The starting design is a nanobody modelled against a largely helical surface of the ribulose bisphosphate carboxylase small subunit from Cyanophyceae.

Starting nanobody: QVQLVESGGGLVQAGGSLRLSCAASGSISSINAMGWYRQAPGKQRELVAAITNDGITQYADSVKGRFTISRGNAKNTVYLQMNSLSVEDTAVYYCAALFREYDASDRRNLLRYYWGQGTQVTVSS

Target: MKRKACLLLATIQLSPEVVEQLQQLLSTGYHIGIEYADRRRFRTSSWKSAQSITASAQSDAIETVSAILSEHSGEYVRIIGIDPKAKRRVVEKIIQRPAS

Folding the sequences together gives this model.
């Protein structure tokens, strides 16, 4: 599969709300953290950190999020928007939930 | 600006078929993919099927073998043939176009979604 086709397919697989949220964070210059939790950790709010995204390119953000969702299938995954100047979490959005 | 208009939804008995259509108008040369998403009450919107302008198709596992996405001759229309429908297919079906658009503030092309208003598909048992 060509690299360009993989990006389009990854974008299609993400929900539109996730793609729009990623672009909003990138456009405002926020860093993007990604966290995950299984059902037990979610219930106790004990999220683990995956890699963060500091690059400004939409394609890098989409590819990174898509890879993490695949690696943590069956777990909760959330996006964290981080203001780099204040070093503060300003957005938290769950983007994957386990199947019921 | 791109506008998407869906048609073909309605009420159908389980085991039946429907064909959805979506026509794009406006600046269609920048469309990189078109497809269908659906949303049942109380659930998140999910991909059903998509087709890239290169003709690459992708389907949700739940519809493979039953649904077929195709493009019309002018490449501004996509169709979704839905066969062997079941109650679990009941949802609002949205046409979507994935658009590569230059964003002057970011000085790069971005992928953006454009959406139709949705068409209701209801499968009765």
């Amino acid at each position: 599969m060509k690299r360009k086709a993989c990006l389009l397919l990854a974008t299609i697989q993400l929900s539109p709300e996730v793609v729009e949220q990623l672009q909003q964070l990138l456009s405002t210059g926020y860093h993007i953290g990604i966290e995950y939790a299984d059902r037990r950790r979610f219930r106790t709010s004990s999220w683990k950190s995956a890699q963060s995204i500091t690059a400004s390119a939409q394609s890098d953000a989409i590819e990174t999020v898509s890879a993490i969702l695949s690696e943590h299938s069956g777990e909760y995954v959330r996006i964290i928007g981080i203001d780099p100047k204040a070093k503060r979490r300003v957005v938290e959005k769950i983007i994957q939930r386990p199947a019921s | 600006q791109v506008q998407l208009v869906e048609s073909g939804g309605g009420l159908v008995q389980a085991g039946g078929s429907l064909r959805l259509s979506c026509a794009a108008s406006g600046s269609i040369s920048s469309i990189n993919a078109m497809g269908w998403y659906r949303q049942a009450p109380g659930k998140q919107r999910e991909l059903v099927a998509a087709i890239t302008n290169d003709g690459i198709t992708q389907y949700a596992d739940s519809v493979k073998g039953r649904f077929t996405i195709s493009r019309g001759n002018a490449k501004n229309t996509v169709y979704l043939q839905m066969n062997s429908l079941s109650v679990e297919d009941t949802a609002v079906y949205y046409c979507a176009a994935l658009f590569r658009e230059y964003d002057a503030s970011d000085r790069r092309n971005l992928l953006r979604y454009y959406w139709g208003q949705g068409t209701q598909v209801t499968v009765s048992s």

Residues are numbered sequentially along each chain, not by an antibody scheme. Nothing here has been assayed: all structures and effects on binding are computed predictions.

The nanobody's Asn32, in CDR1, rests on target Leu8. In CDR2, Ala50 meets target Ile12, Ile56 meets Leu9, and Gln58 lies across Leu9 and Gln13. From the framework, Leu47 also touches Ile12, Tyr37 hydrogen-bonds to that residue's backbone, and Tyr37 and Trp115 sit against target Pro16. CDR3 covers the rest, with Leu98, Leu111 and Tyr113 around target Thr11, Leu110 against target Gln23 and the target's own Gln58, and Asp106 hydrogen-bonded to target Gln23 and Ser27. Each design below is made from, and compared with, the best so far, called the incumbent.

The first design combines Asn32Tyr and Tyr113Phe, and predicted binding is weaker. In the incumbent, binder Tyr113 lies against target Thr11, Pro16 and Val19 and hydrogen-bonds to the Thr11 backbone. Phenylalanine lacks its hydroxyl, while the other replacement puts a large ring beside target Leu8. The variant cannot be placed reliably on the target, and either change could be responsible.

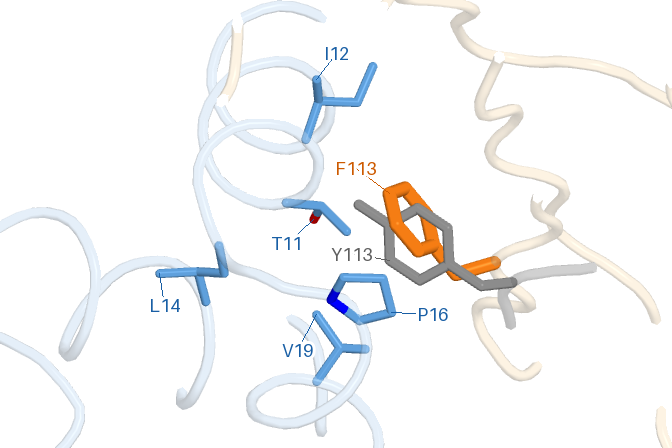
Tyr113Phe near target Thr11, Pro16 and Val19, with the old side chain in gray, the new one in orange and target residues in blue. Only one of the repeated predictions is pictured each time, with dashes for its possible hydrogen bonds; the text follows the consensus of the predictions, so the two can differ.

Asn32Phe, made alone, is predicted to weaken binding. A hydrophobic ring might seem a better partner than asparagine for target Leu8, but no dependable complex emerges. The rigid ring may be too bulky for the space.

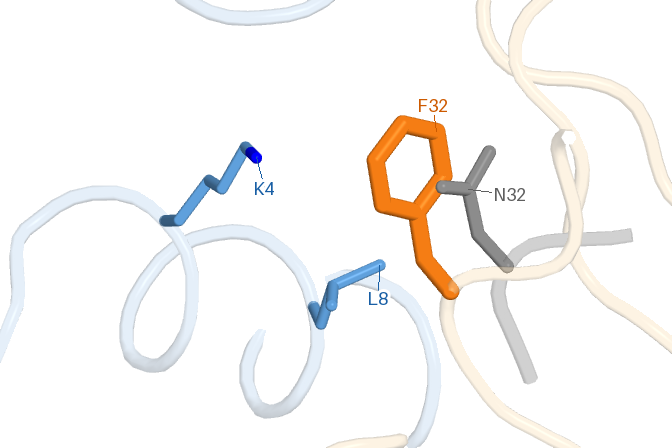
Asn32Phe beside target Lys4 and Leu8.

With Gln58Ser in the binder, predicted binding is about the same. Glutamine lies against target Leu9 and Gln13, whereas the short serine only grazes these and Ile12. This suggests that the glutamine's contacts contribute little.

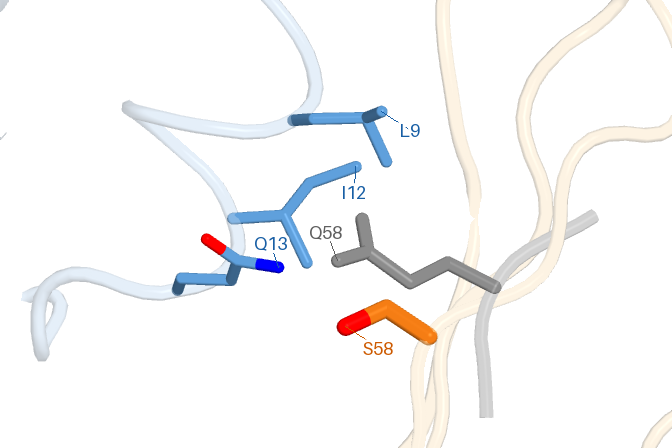
Binder Gln58Ser with target Leu9, Ile12 and Gln13.

Pairing Leu98Tyr with Leu111Met is computed to be unfavorable. Both leucines touch target Thr11, and binder Leu111 also reaches Leu7 and Leu8 while its backbone hydrogen-bonds to target Gln58. New shapes could disturb this cluster, but the variant's position is uncertain and the two effects cannot be separated.

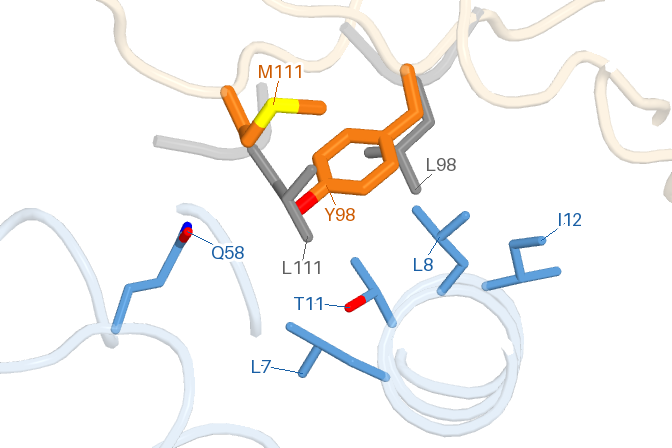
Leu98Tyr and Leu111Met laid onto the incumbent's pose, near target Leu7, Leu8, Thr11, Ile12 and Gln58.

Leu98Tyr by itself also gives weaker predicted binding, again without a trustworthy placement. Tyrosine is therefore enough to do harm, perhaps by crowding the target helix around Thr11. The effect of methionine at binder position 111 remains unknown.

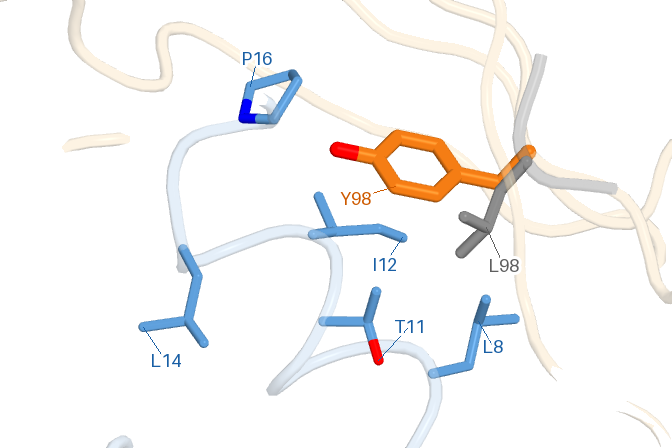
Leu98Tyr among target Leu8, Thr11, Ile12, Leu14 and Pro16.

Asp106Gly leaves predicted binding essentially unchanged. The aspartate's hydrogen bonds to target Gln23 and Ser27 disappear, and glycine makes no lasting contact in their place. Exposed hydrogen bonds often bring little net benefit because water can satisfy the same groups, which may be the case here.

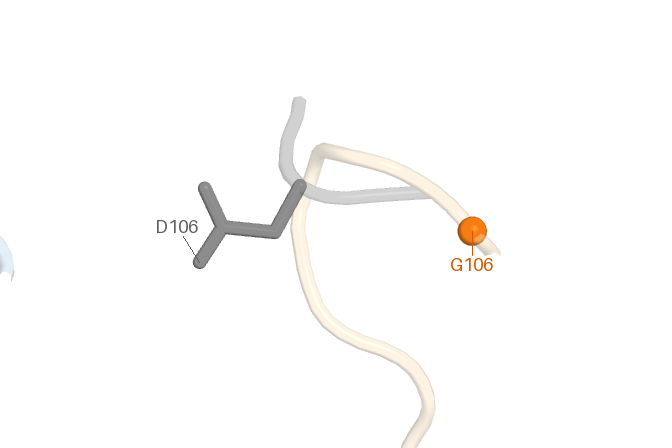
Asp106Gly with the old binder laid onto the new pose and no target residue near enough to draw.

The binder replacement Gln58Asn is computed to be neutral. The shorter amide only brushes target Leu9 and Gln13, again suggesting that the glutamine is dispensable. A salt bridge appears elsewhere, between binder Arg45 and target Glu17, without any net gain.

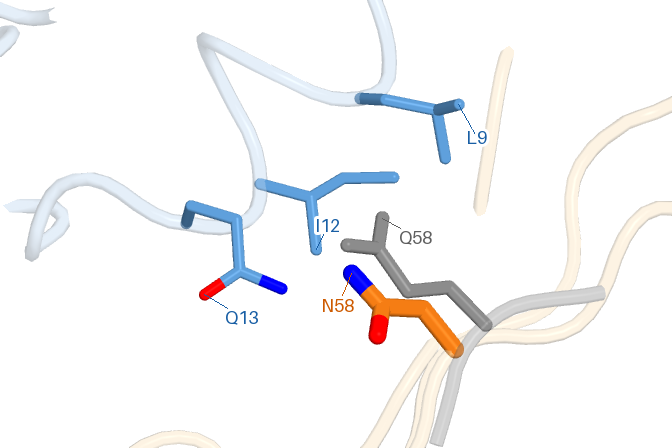
Binder Gln58Asn beside target Leu9, Ile12 and Gln13.

Together, Asp106Thr and Leu111Pro are predicted to weaken binding. No reliable arrangement is found for the pair. Proline restricts the backbone and has no amide hydrogen, so it could upset both Leu111's backbone bond to target Gln58 and its fit against Leu7, Leu8 and Thr11. This design does not isolate either replacement, however.

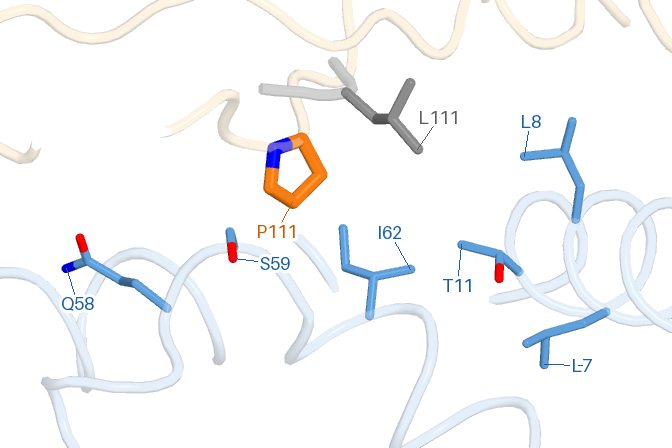
Leu111Pro near target Leu7, Leu8, Thr11 and Gln58.

For Leu110His, predicted binding is weaker. The leucine sits against target Gln23 and Gln58, while the histidine variant has no well-defined position. Although glutamines end in polar groups, their carbon stems offer a nonpolar surface, which a polar ring may suit poorly.

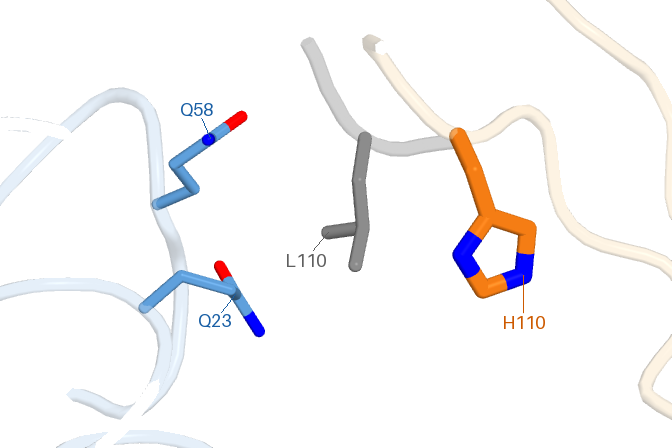
Leu110His laid onto the incumbent's pose, with target Gln23 and Gln58.

Leu110Phe is predicted to strengthen binding, and this design becomes the incumbent. Phenylalanine meets the same target glutamines, and its broad nonpolar face plausibly covers them better. The surroundings adjust too: binder Thr52 reaches target Leu8, while binder Tyr37 loses its hydrogen bond to the Ile12 backbone, Asp106 its bond to Gln23, and Tyr113 its contact with Thr11.

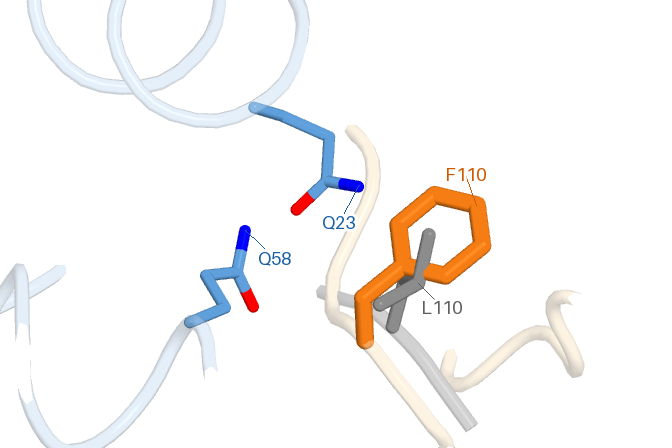
Leu110Phe next to target Gln23 and Gln58.

With Phe110Gly, predicted binding is much weaker, and the nanobody can no longer be positioned with confidence. Glycine removes the whole side chain facing target Gln23 and Gln58 and may loosen the loop. Position 110 thus looks like an anchor for CDR3.

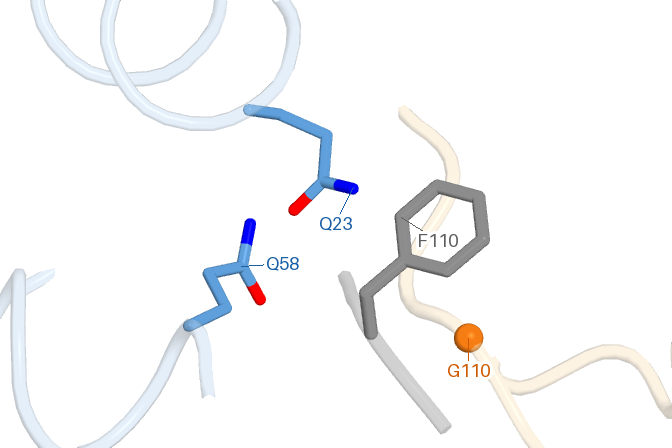
Phe110Gly laid onto the incumbent's pose, beside target Gln23 and Gln58.

Leu98Ile is computed to be unfavorable. Isoleucine touches target Leu8 and Ile12 as well as Thr11. Binder Ala33 also reaches Leu8, Tyr37 regains its bond to the Ile12 backbone, and Tyr113 returns to Thr11. These added contacts do not explain the result. Branching close to the backbone may carry a cost, and more contact need not mean a better fit.

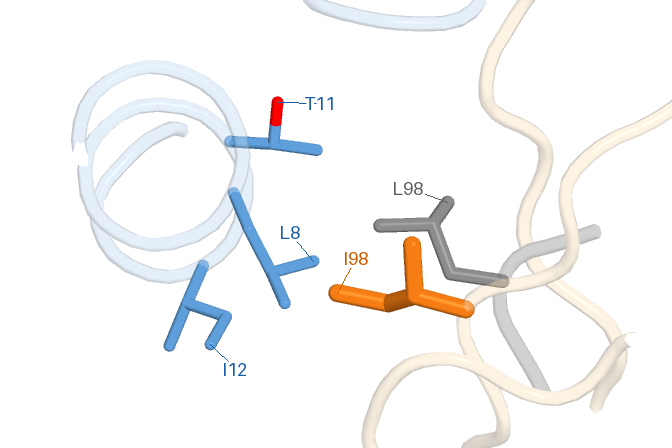
Leu98Ile with target Leu8, Thr11 and Ile12.

Asp106Thr, now alone and with Phe110 in place, makes predicted binding much stronger and is carried forward. In the outgoing incumbent, the aspartate hydrogen-bonds to target Ser56. Threonine instead settles against target Leu26, and binder Asp103 forms hydrogen bonds to Gln23 and Ser27. Since glycine was neutral, albeit in the starting design, the gain probably reflects what threonine adds: a small nonpolar surface and perhaps a loop shape that positions Asp103. It also casts suspicion on proline in the earlier pair.

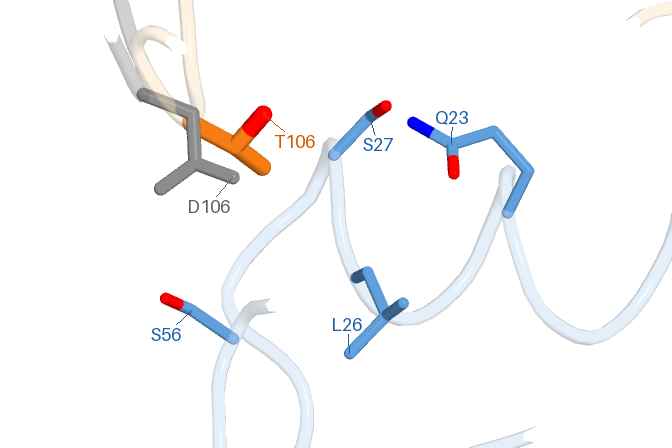
Asp106Thr among target Gln23, Leu26, Ser27 and Ser56.

The reversal Phe110Leu is predicted to weaken binding greatly. Leucine still touches target Gln23 and Gln58, and binder Leu111 gains contact with Leu7, Leu8 and Thr11, but Asp103 loses its bonds to target Gln23 and Ser27. The phenylalanine may therefore help hold the wider loop in place, beyond covering its immediate partners.

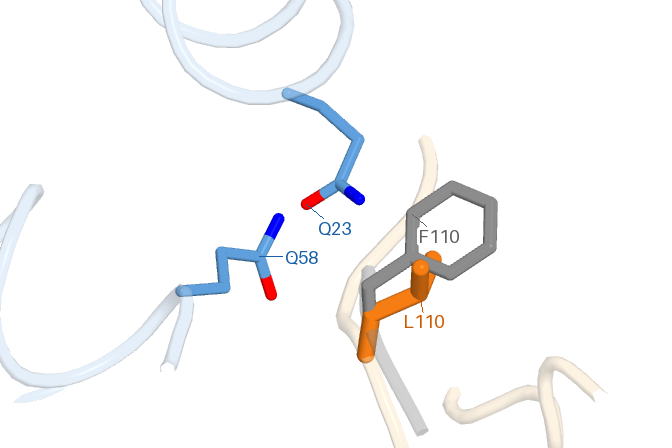
Phe110Leu beside target Gln23 and Gln58.

Predicted binding is weaker with Asp103Asn. Asparagine is similar in size but uncharged, and it only skims target Gln23 and Ser27, while binder Thr106 comes away from Leu26. A carboxylate accepts hydrogen bonds through both oxygens, which probably makes it the better partner for the target's amide and hydroxyl.

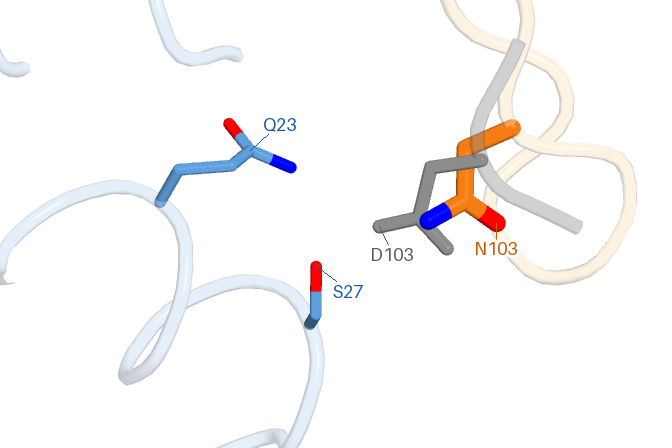
Asp103Asn with target Gln23 and Ser27.

Ser105Arg makes no appreciable difference to predicted binding. Both side chains lie against target Ser27, and arginine's added length and charge find no new partner. The incumbent keeps its serine.

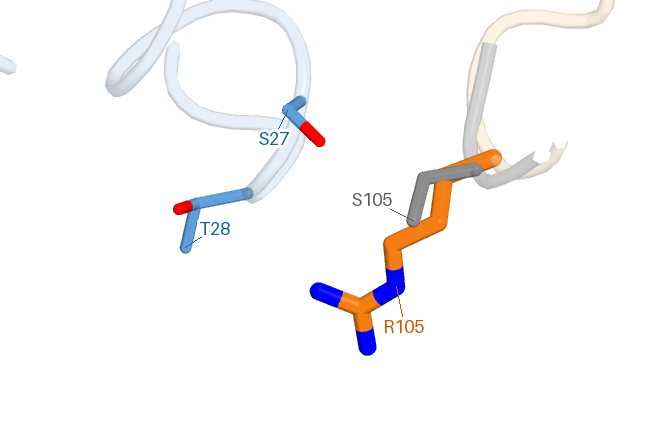
Ser105Arg near target Ser27 and Thr28.

Asn32Lys is computed to be neutral and is not retained. Lysine preserves the contact with target Leu8, and binder Leu111 regains Thr11. A long, flexible chain seems acceptable where phenylalanine was not, even with the positive target Lys4 nearby.

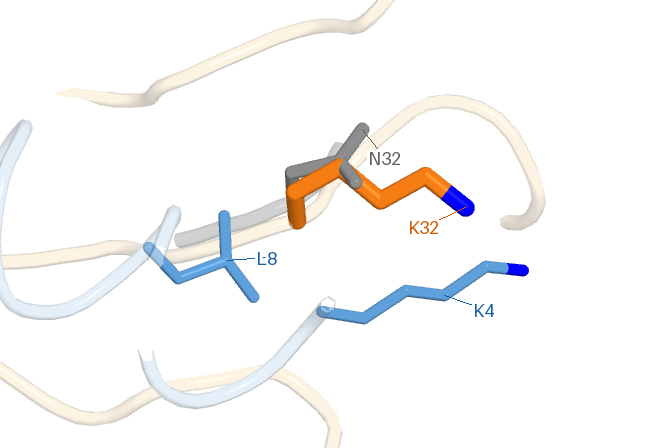
Asn32Lys beside target Lys4 and Leu8.

Combining Asn32Glu and Gln58Met in the binder is computed to be favorable, and both are kept. Glutamate stays against target Leu8 and adds a salt bridge to Lys4. Methionine lies across target Leu9, Ile12 and Gln13, which the incumbent's glutamine only brushes, and binder Leu111 gains contact with Leu8 and Thr11. Charge pairing and better hydrophobic coverage are both plausible causes, but neither replacement is tested alone.

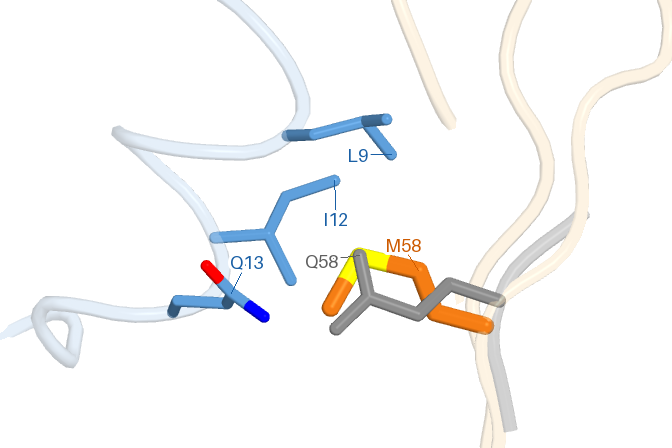
Binder Gln58Met with target Leu9, Ile12 and Gln13.

This last design is the best of the series. It carries Asn32Glu, Gln58Met, Asp106Thr and Leu110Phe, its interface is modelled with confidence, and its predicted binding is much stronger than that of the start.

Final nanobody: QVQLVESGGGLVQAGGSLRLSCAASGSISSIEAMGWYRQAPGKQRELVAAITNDGITMYADSVKGRFTISRGNAKNTVYLQMNSLSVEDTAVYYCAALFREYDASTRRNFLRYYWGQGTQVTVSS

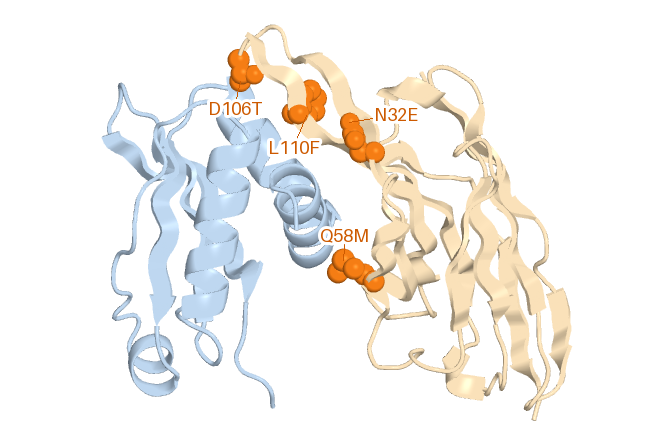
The whole final complex, with the target in pale blue, the binder in pale orange and side chains that differ from the start as orange spheres.

The predictions favor, above all, a CDR3 fitted to the target patch around Gln23, Leu26, Ser27 and Gln58. That means a nonpolar aromatic ring at binder position 110 against the glutamines, threonine at 106 against Leu26, and a carboxylate at 103 for Gln23 and Ser27. These residues appear to work together, since changing one can alter another's contacts. Position 105 is more permissive, accepting serine or arginine.

Along the target's surface from Lys4 to Val19, the predictions favor mostly hydrophobic coverage, with leucine at binder position 98. The best design also retains Leu111 against target Leu8 and Thr11, and the rings of Tyr37, Tyr113 and Trp115 around target Pro16, though their individual contributions are untested. Glutamate at 32, facing target Lys4, and methionine at 58, over Leu9 and Ile12, are favored as a pair.

The predictions argue against phenylalanine at binder position 32, tyrosine or isoleucine at 98, asparagine at 103, and histidine, glycine or leucine in place of Phe110. Tyrosine at 32, methionine or proline at 111, and phenylalanine at 113 also deserve caution, although each appears only as half of an unfavorable pair.